Client: The target is bacterial ferrous iron transport protein A: METRTLDQVKKGNFITIMHLPSGTIKVQLIRIGISEGDKVLCLERLPGGTIVIQKNRQEIAIGYDLARQIKFTAH

The starting antibody Fv is: VH: QITLKESGPTLVKPTQTLTLTCTFSGFGLTTKYVAVSWIRQPPGKALEWLASINGRDKKYNNPSLKSRLTVTKDTSKNQVVLTMTNMDPVDTATYYCARAELHVLAGWIFSVWGQGTLVTVSS VL: DIQMTQSPSSLSTSVGDRVTITCRASQGIDLALAWYQQKPGKAPKLLIYAARGLRSGVASRFSGSGSGTDFTFTISSLQPEDVATYFCQQGYSFPLTFGQGTKLEIK

Here is the predicted structure of the unmutated complex.
């Protein structure tokens, strides 16, 4: 099954983060609480491509260019 | 597609109040993650952020100009209005409105800009 | 307030050369730095977000690096269409602030 990038996620779906871009960006995402294997809810898809996800009541806004680099699977 | 366009007077006299309107399309101003911002650039000089208003009506003004600036929005018209009082020749600049986005790691960025409007302040 | 100090103020170099521009924040801003390109008479265009993220549609010769206070913008091989003024901007805290700009010209 082909994995999809986060910019394609549908509002209201629970998803599992499968892959984060490597390097310093991955390290910083982990520090703020986003890890591979995390189960998150897609709260919003905004015009311009911003994706808002929710993990444990924390909301995190991910811009289009970063969202295109994060892979997920839907539940 | 997302667009923004500035409108208003191109010439004002010292002490007058400047009112600029930003008309935007392709997005709504409804969340705290999106704002419309005003930025100016005097000829040959650096960009200066002036004010922002997000979709939840949170307003931010540059403290160096705070008593002179008012930013408001009319979401039904997709417009944001900047009012700047007591204009002076040093305020001559190109004024831009821009779509600002708040992203994890990036903070606030200005993803889409209007073309800008030159406002000249002189007698 | 966070001041952004950019250097050099201007730079003249040849097509194909590597270009490096630096930006220093007066206090730590983590990765909250953006780079913009501005051509004469035009609005700025966002090239790089979060210090190193290349925006979709931007040529791969553009890159950024750094974190905290010290940031670098690089053009790996200068092209004629890259003649512009380049600005850094911190998005960490209000007031949002820009560097003074670097005017890039071709010899």
């Amino acid at each position: 099954m082909e994995t999809r990038t986060l910019d394609q996620v549908k509002k209201g779906n629970f998803i599992t983060i499968m892959h984060l871009p490597s390097g310093t960006i991955k390290v910083q995402l982990i520090r703020i609480g986003i890890s591979e294997g995390d189960k998150v809810l897609c709260l919003e898809r905004l015009p311009g491509g911003t994706i808002v996800i929710q993990k444990n009541r924390q909301e995190i806004a991910i811009g289009y260019d970063l969202a295109r680099q994060i892979k997920f699977t839907a539940h | 597609q997302i667009t923004l366009k500035e409108s208003g007077p191109t010439l004002v006299k010292p002490t007058q109040t400047l009112t600029l309107t930003c008309t935007f399309s392709g997005f709504g101003l409804t969340t705290k993650y999106v704002a419309v911002s005003w930025i100016r650039q005097p000829p040959g000089k650096a960009l200066e952020w002036l004010a922002s208003i997000n979709g939840r009506d949170k307003k931010y003004n540059n403290p160096s100009l705070k008593s002179r600036l008012t930013v408001t929005k009319d979401t039904s018209k997709n417009q944001v209005v900047l009012t700047m009082t007591n204009m002076d020749p040093v305020d001559t600049a190109t004024y831009y409105c821009a779509r600002a986005e708040l992203h994890v790691l990036a903070g606030w960025i200005f993803s889409v800009w209007g073309q800008g409007t030159l406002v000249t302040v002189s007698s | 307030d966070i001041q952004m100090t950019q250097s050099p103020s201007s730079l003249s170099t040849s097509v194909g050369d590597r270009v490096t521009i630096t930006c220093r924040a007066s206090q730590g801003i983590d990765l909250a730095l953006a780079w913009y390109q501005q051509k004469p008479g035009k609005a700025p265009k966002l090239l790089i977000y979060a210090a190193r993220g290349l925006r979709s549609g931007v040529a791969s010769r553009f890159s950024g690096s750094g974190s905290g206070t010290d940031f670098t913008f690089t053009i790996s091989s200068l092209q004629p269409e890259d003649v512009a003024t380049y600005f850094c901007q911190q998005g960490y805290s209000f007031p949002l602030t820009f560097g003074q700009g670097t005017k890039l010209e071709i010899k």

Consultant: Nothing here is measured in an assay; the structures and all effects on binding are a model's predictions.

Client: Numbering sequentially along each chain, with H: and L: for the antibody's heavy and light chains and no prefix for the target, what does H:Y33N do in the first round?

Consultant: It is computed to be strongly unfavorable. H:Y33, in CDR-H1, lies against V52 and A61 on the target's strands and hydrogen-bonds to E59. With asparagine, the model finds no reliable pose for the complex. Presumably a small polar side chain cannot cover that nonpolar surface as the ring does. The starting design stays.

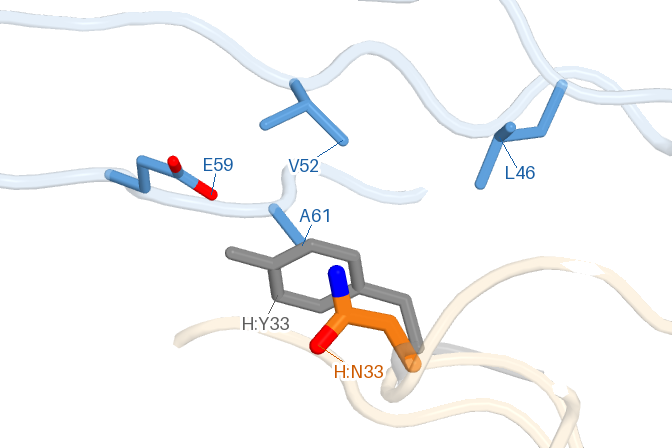
H:Y33N is laid onto the earlier design's pose, with the old side chain gray, the new one orange, and target residues L46, V52, E59 and A61 blue. Throughout, dashed lines are the polar contacts of just the one model drawn; some don't hold up in repeat predictions, and the text doesn't count them.

Client: What about L:R55D, in CDR-L2?

Consultant: This too is computed to be strongly unfavorable, and it is dropped. L:R55 only grazes D65, yet the aspartate variant cannot be placed on the target with confidence. A likely reason is charge: an acid here would repel D65, whereas arginine can attract it without close contact.

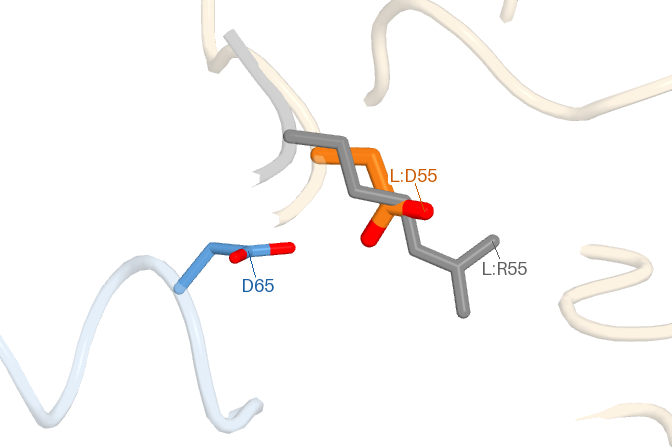
L:R55D is laid onto the earlier design's pose, beside target D65.

Client: How does H:Y33F fare?

Consultant: The substitution is computed to be favorable and gives the best design so far. Removing the hydroxyl sacrifices the hydrogen bond to E59, but the ring keeps V52 and A61 and now also rests against E59 and I60. That suggests the ring's fit on the strands matters more than the polar bond.

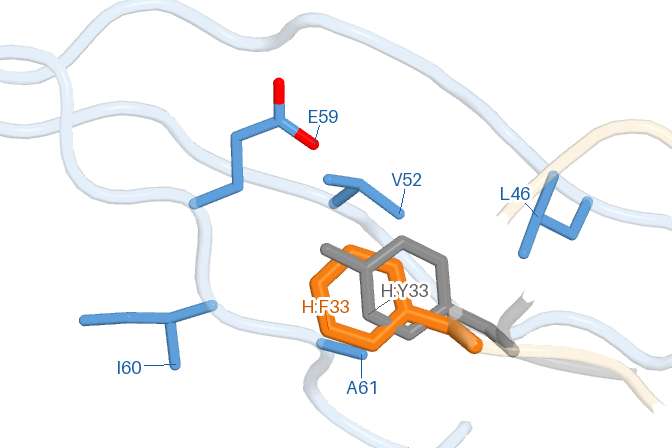
H:Y33F is shown with target L46, V52, E59, I60 and A61.

Client: With H:F33 in place, what comes of L:L31F?

Consultant: It is computed to be unfavorable, so leucine stays. Either side chain at this CDR-L1 position meets T24 and Q28 on a target helix, but with phenylalanine, L:R52 loses its contact with T24. The bulkier ring may disturb the neighboring fit while reaching nothing new.

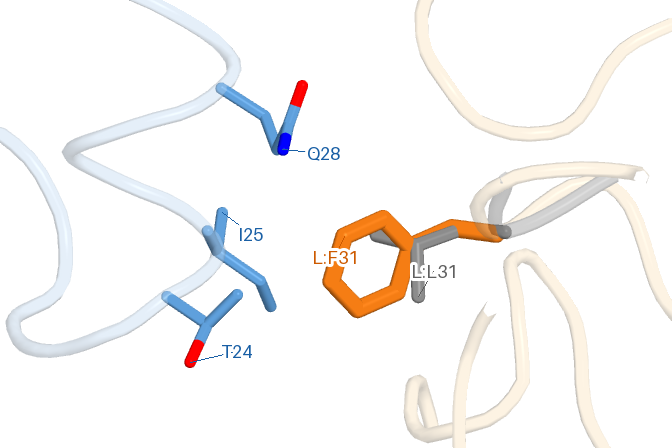
L:L31F appears beside target T24, I25 and Q28.

Client: And L:R55N?

Consultant: That round is also computed to be unfavorable, and arginine is retained. Asparagine makes no lasting contact with the target. Nearby, L:S56 loses its packing against Y64 and its backbone hydrogen bond to D65, and L:R52 leaves T24. Since a neutral replacement hurts as well as an acidic one, the positive charge may help hold this loop near D65.

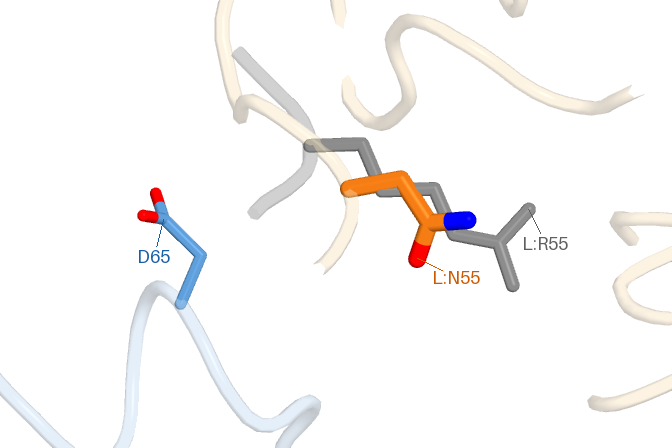
L:R55N is shown with target D65.

Client: What happens with L:R52E, in the same loop?

Consultant: This charge reversal is computed to be favorable and joins the best design so far. The arginine lies against T24, while the glutamate only brushes T24 and I25. Those contacts do not explain the gain.

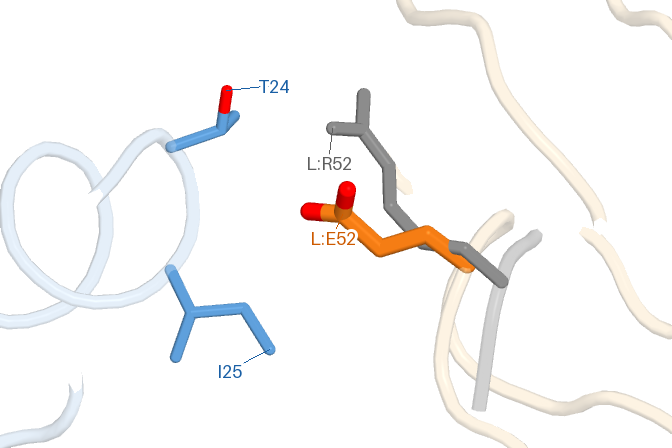
L:R52E appears next to target T24 and I25.

Client: Turning to CDR-H3, what does H:R99T do?

Consultant: Threonine is computed to be strongly unfavorable and is not kept. H:R99 hydrogen-bonds to the backbone of P47, in a target loop, whereas H:T99 has no stable contact with the target. Threonine can donate a hydrogen bond too, but it is probably too short to reach.

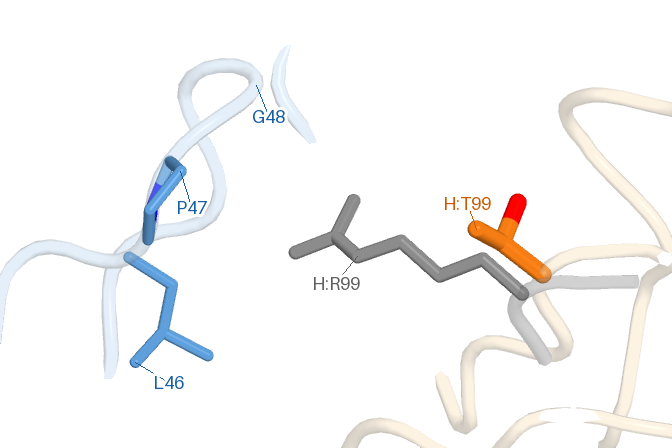
H:R99T is shown with target L46, P47 and G48.

Client: How about H:F27L?

Consultant: It is computed to be about neutral, and the best design so far keeps phenylalanine. The ring of H:F27, in CDR-H1, rests on P47, which leucine hardly reaches. Close packing from this position therefore seems to contribute little.

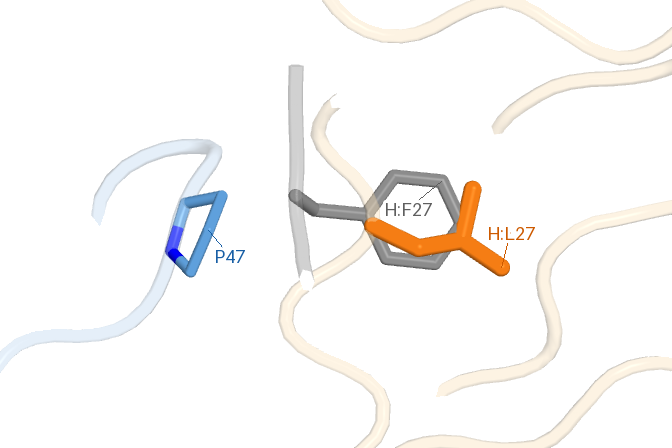
H:F27L appears beside target P47.

Client: What is the prediction for H:L105R?

Consultant: The effect is computed to be strongly unfavorable, so leucine remains. H:L105, in CDR-H3, nestles among I25, Q28 and L29 on the helix, and the arginine variant yields no dependable pose. A long, charged side chain would presumably be costly to bury against that largely hydrophobic face.

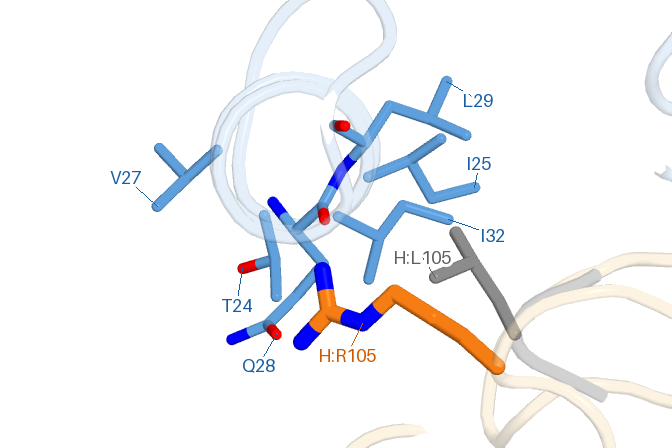
H:L105R is laid onto the earlier design's pose, near target I25, Q28, L29 and I32.

Client: And H:H103Q?

Consultant: This one is computed to be essentially neutral and is not carried forward. The histidine, also in CDR-H3, hydrogen-bonds to T50 and sits against G63. Glutamine keeps only the G63 contact, which suggests that this bond to T50 is dispensable.

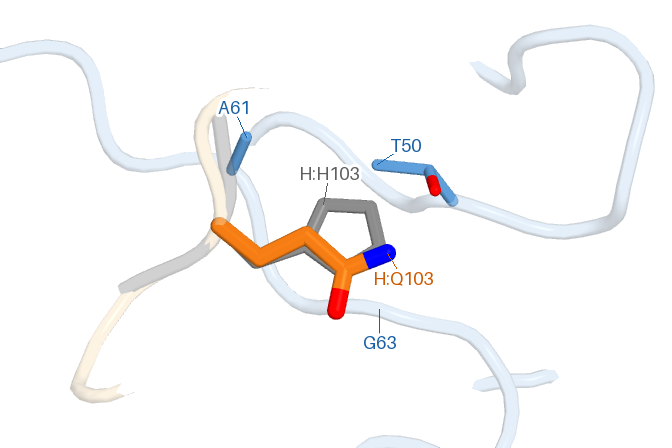
H:H103Q is shown with target T50, A61 and G63.

Client: What does the round with H:R99V show?

Consultant: Valine is computed to be strongly unfavorable, and arginine stays. The hydrogen bond to the P47 backbone disappears with nothing in its place. H:I2, in the framework, also loses its contact with P47, and H:F33 comes away from I60, so the arginine may help seat the surrounding heavy chain.

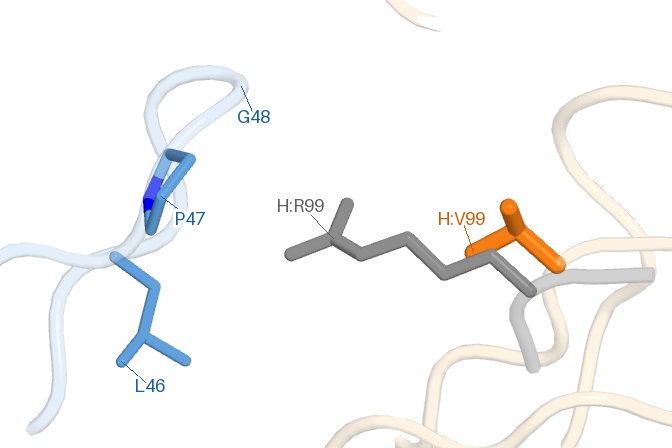
H:R99V appears with target L46, P47 and G48.

Client: Back in CDR-L2, how does L:G53F do?

Consultant: It is computed to be roughly neutral, so the best design so far keeps glycine. L:G53 has no persistent target contact, while phenylalanine reaches I25, D65 and L66, and L:Y49 gains hydrogen bonds to the side chain and backbone of D65. Why this brings no benefit is unclear, but a larger interface evidently need not improve predicted binding.

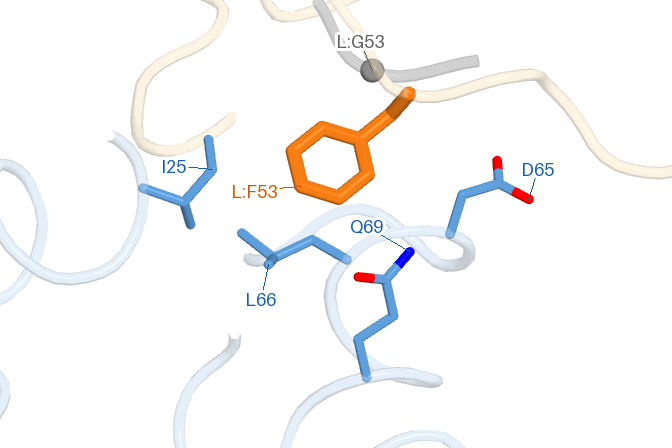
L:G53F is shown among target I25, D65, L66 and Q69.

Client: What about H:F33M?

Consultant: That substitution is computed to be strongly unfavorable and is discarded. Methionine touches the same residues as phenylalanine, V52, E59, I60 and A61, so the contacts alone give no explanation. A flat, rigid ring may cover the strands more snugly than a flexible chain, and give up less freedom on binding.

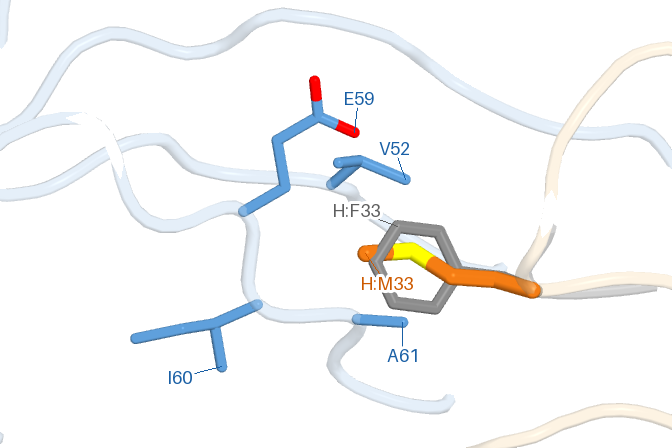
H:F33M appears against target V52, E59, I60 and A61.

Client: And H:R99M?

Consultant: Here too methionine is computed to be strongly unfavorable, leaving H:R99 in place. It just skims P47 and cannot donate the hydrogen bond to its backbone, and H:I2 again loses P47. Taken with threonine and valine, this implies that the position needs both reach and a donor, and perhaps the charge as well.

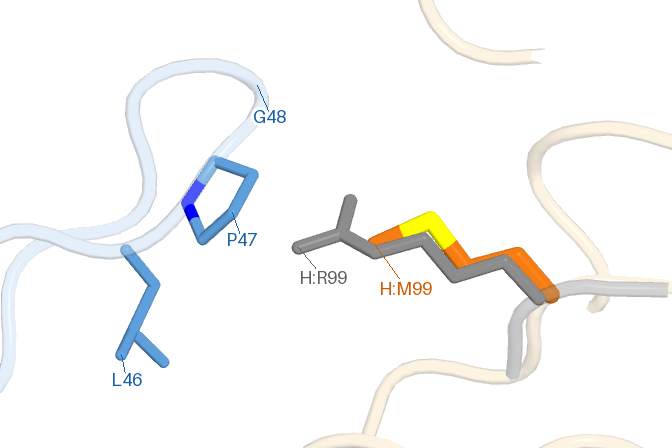
H:R99M is shown near target L46, P47 and G48.

Client: How does H:H103L turn out?

Consultant: Leucine is computed to be favorable, making this the best design so far. It gives up the hydrogen bond to T50, keeps G63 and adds packing against A61, while L:Y49 gains hydrogen bonds to the side chain and backbone of D65. Glutamine also drops the T50 bond but brings no gain, so the benefit plausibly comes from nonpolar contact with A61.

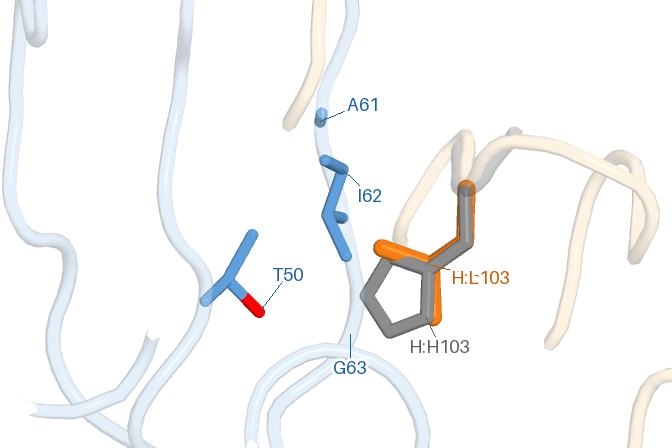
H:H103L appears with target T50, A61, I62 and G63.

Client: What does the combination H:W108G+H:I109A+L:E52D do?

Consultant: Together they are computed to be strongly unfavorable, and none is kept. L:E52 by now rests against I25, which the shorter aspartate only grazes. Neither CDR-H3 position holds a target contact before or after, yet H:V104 loses L29 and H:L105 loses I25. The large side chains of H:W108 and H:I109 may brace that loop, though the loss cannot be assigned to any single substitution.

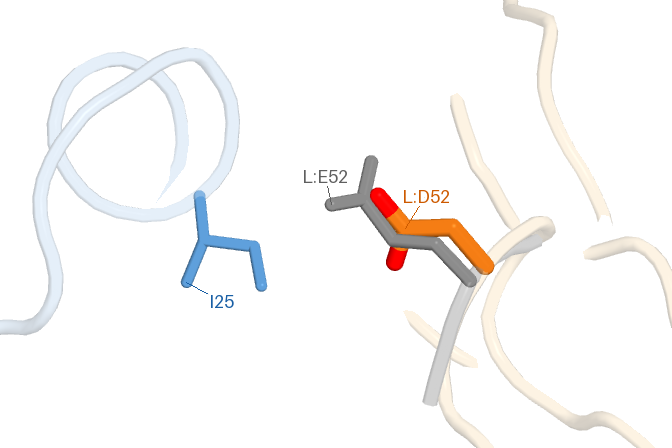
L:E52D is shown beside target I25.

Client: And the combination L:Y49W+L:G53I+L:S56T?

Consultant: This set is computed to be favorable, and all three enter the best design so far. At the framework position, L:W49 keeps the tyrosine's packing and hydrogen bond with D65, loses the bond to its backbone, and extends over G63 and L66. L:I53 reaches I25, D65 and L66, where glycine holds no contact. L:T56 preserves the serine's Y64 contact and backbone hydrogen bond to D65, and adds a side-chain bond to D65. Fuller coverage of the helices may explain the gain, but no substitution can be credited alone.

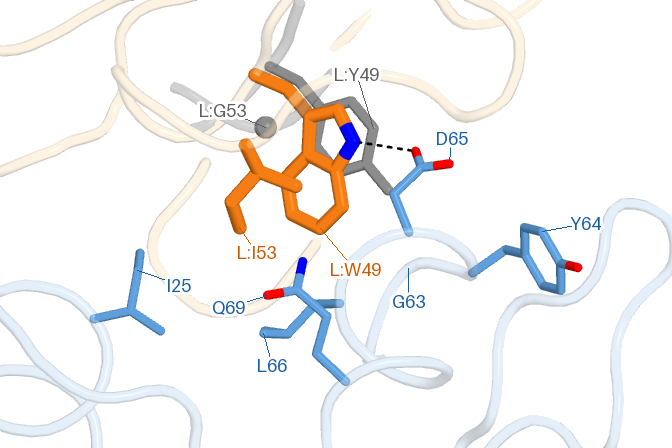
L:Y49W+L:G53I is shown with target I25, G63, Y64, D65, L66 and Q69.

Client: What comes of H:F33N on that design?

Consultant: It is computed to be unfavorable, so phenylalanine stays. Asparagine holds on to A61 but loses V52, E59 and I60. As with the other variants here, the result points to an aromatic ring as the better cover for the strands.

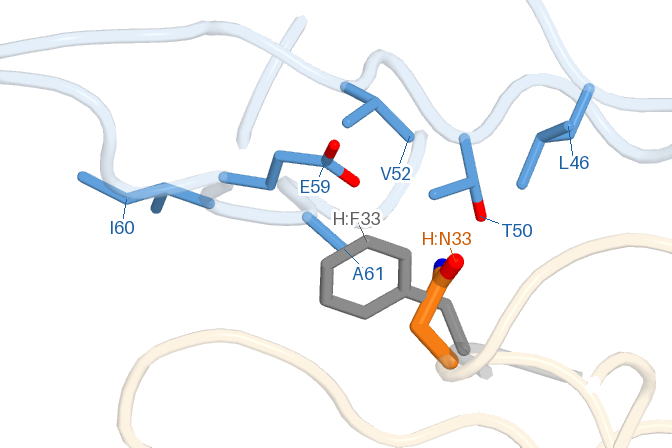
H:F33N appears near target V52, E59, I60 and A61.

Client: Which design ranks highest overall?

Consultant: The one carrying H:Y33F+H:H103L+L:Y49W+L:R52E+L:G53I+L:S56T. Against the start it is computed to be strongly favorable, and its interface is predicted with confidence. Its sequence is: VH: QITLKESGPTLVKPTQTLTLTCTFSGFGLTTKFVAVSWIRQPPGKALEWLASINGRDKKYNNPSLKSRLTVTKDTSKNQVVLTMTNMDPVDTATYYCARAELLVLAGWIFSVWGQGTLVTVSS VL: DIQMTQSPSSLSTSVGDRVTITCRASQGIDLALAWYQQKPGKAPKLLIWAAEILRTGVASRFSGSGSGTDFTFTISSLQPEDVATYFCQQGYSFPLTFGQGTKLEIK

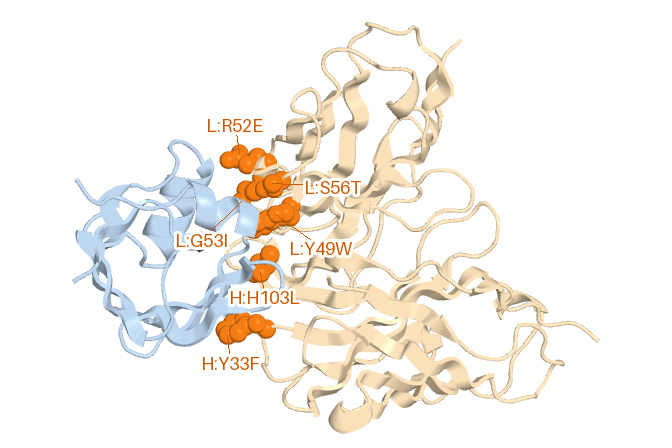
The whole final complex is shown with the target pale blue, the binder pale orange, and side chains that differ from the start as orange spheres.

Client: So what does this target want from a binder?

Consultant: The predictions favor a hydrophobic center with polar anchors around it. On the strands, they prefer an aromatic ring at H:33, phenylalanine over tyrosine, and leucine at H:103 against A61 and G63. H:V104 pairs backbone to backbone with A61 and H:E101 hydrogen-bonds to T50, though neither is varied here. The helix face at I25, Q28 and L29 suits nonpolar H:L105, with leucine preferred to phenylalanine at nearby L:31. The P47 backbone calls for the long donor side chain of H:R99.

Around Y64, D65 and L66, the predictions favor L:W49, L:I53 and L:T56 as a group, with positively charged L:R55 close by. Beside I25, they prefer glutamate to arginine at L:52.

They weigh against losing the ring at H:33, replacing the arginine at H:99 or L:55, and putting one at H:105. Trimming H:W108 and H:I109 also looks risky, although that evidence comes from a combined change. Residues with little direct contact deserve care, since predicted binding can depend on them while added contacts elsewhere leave it unchanged.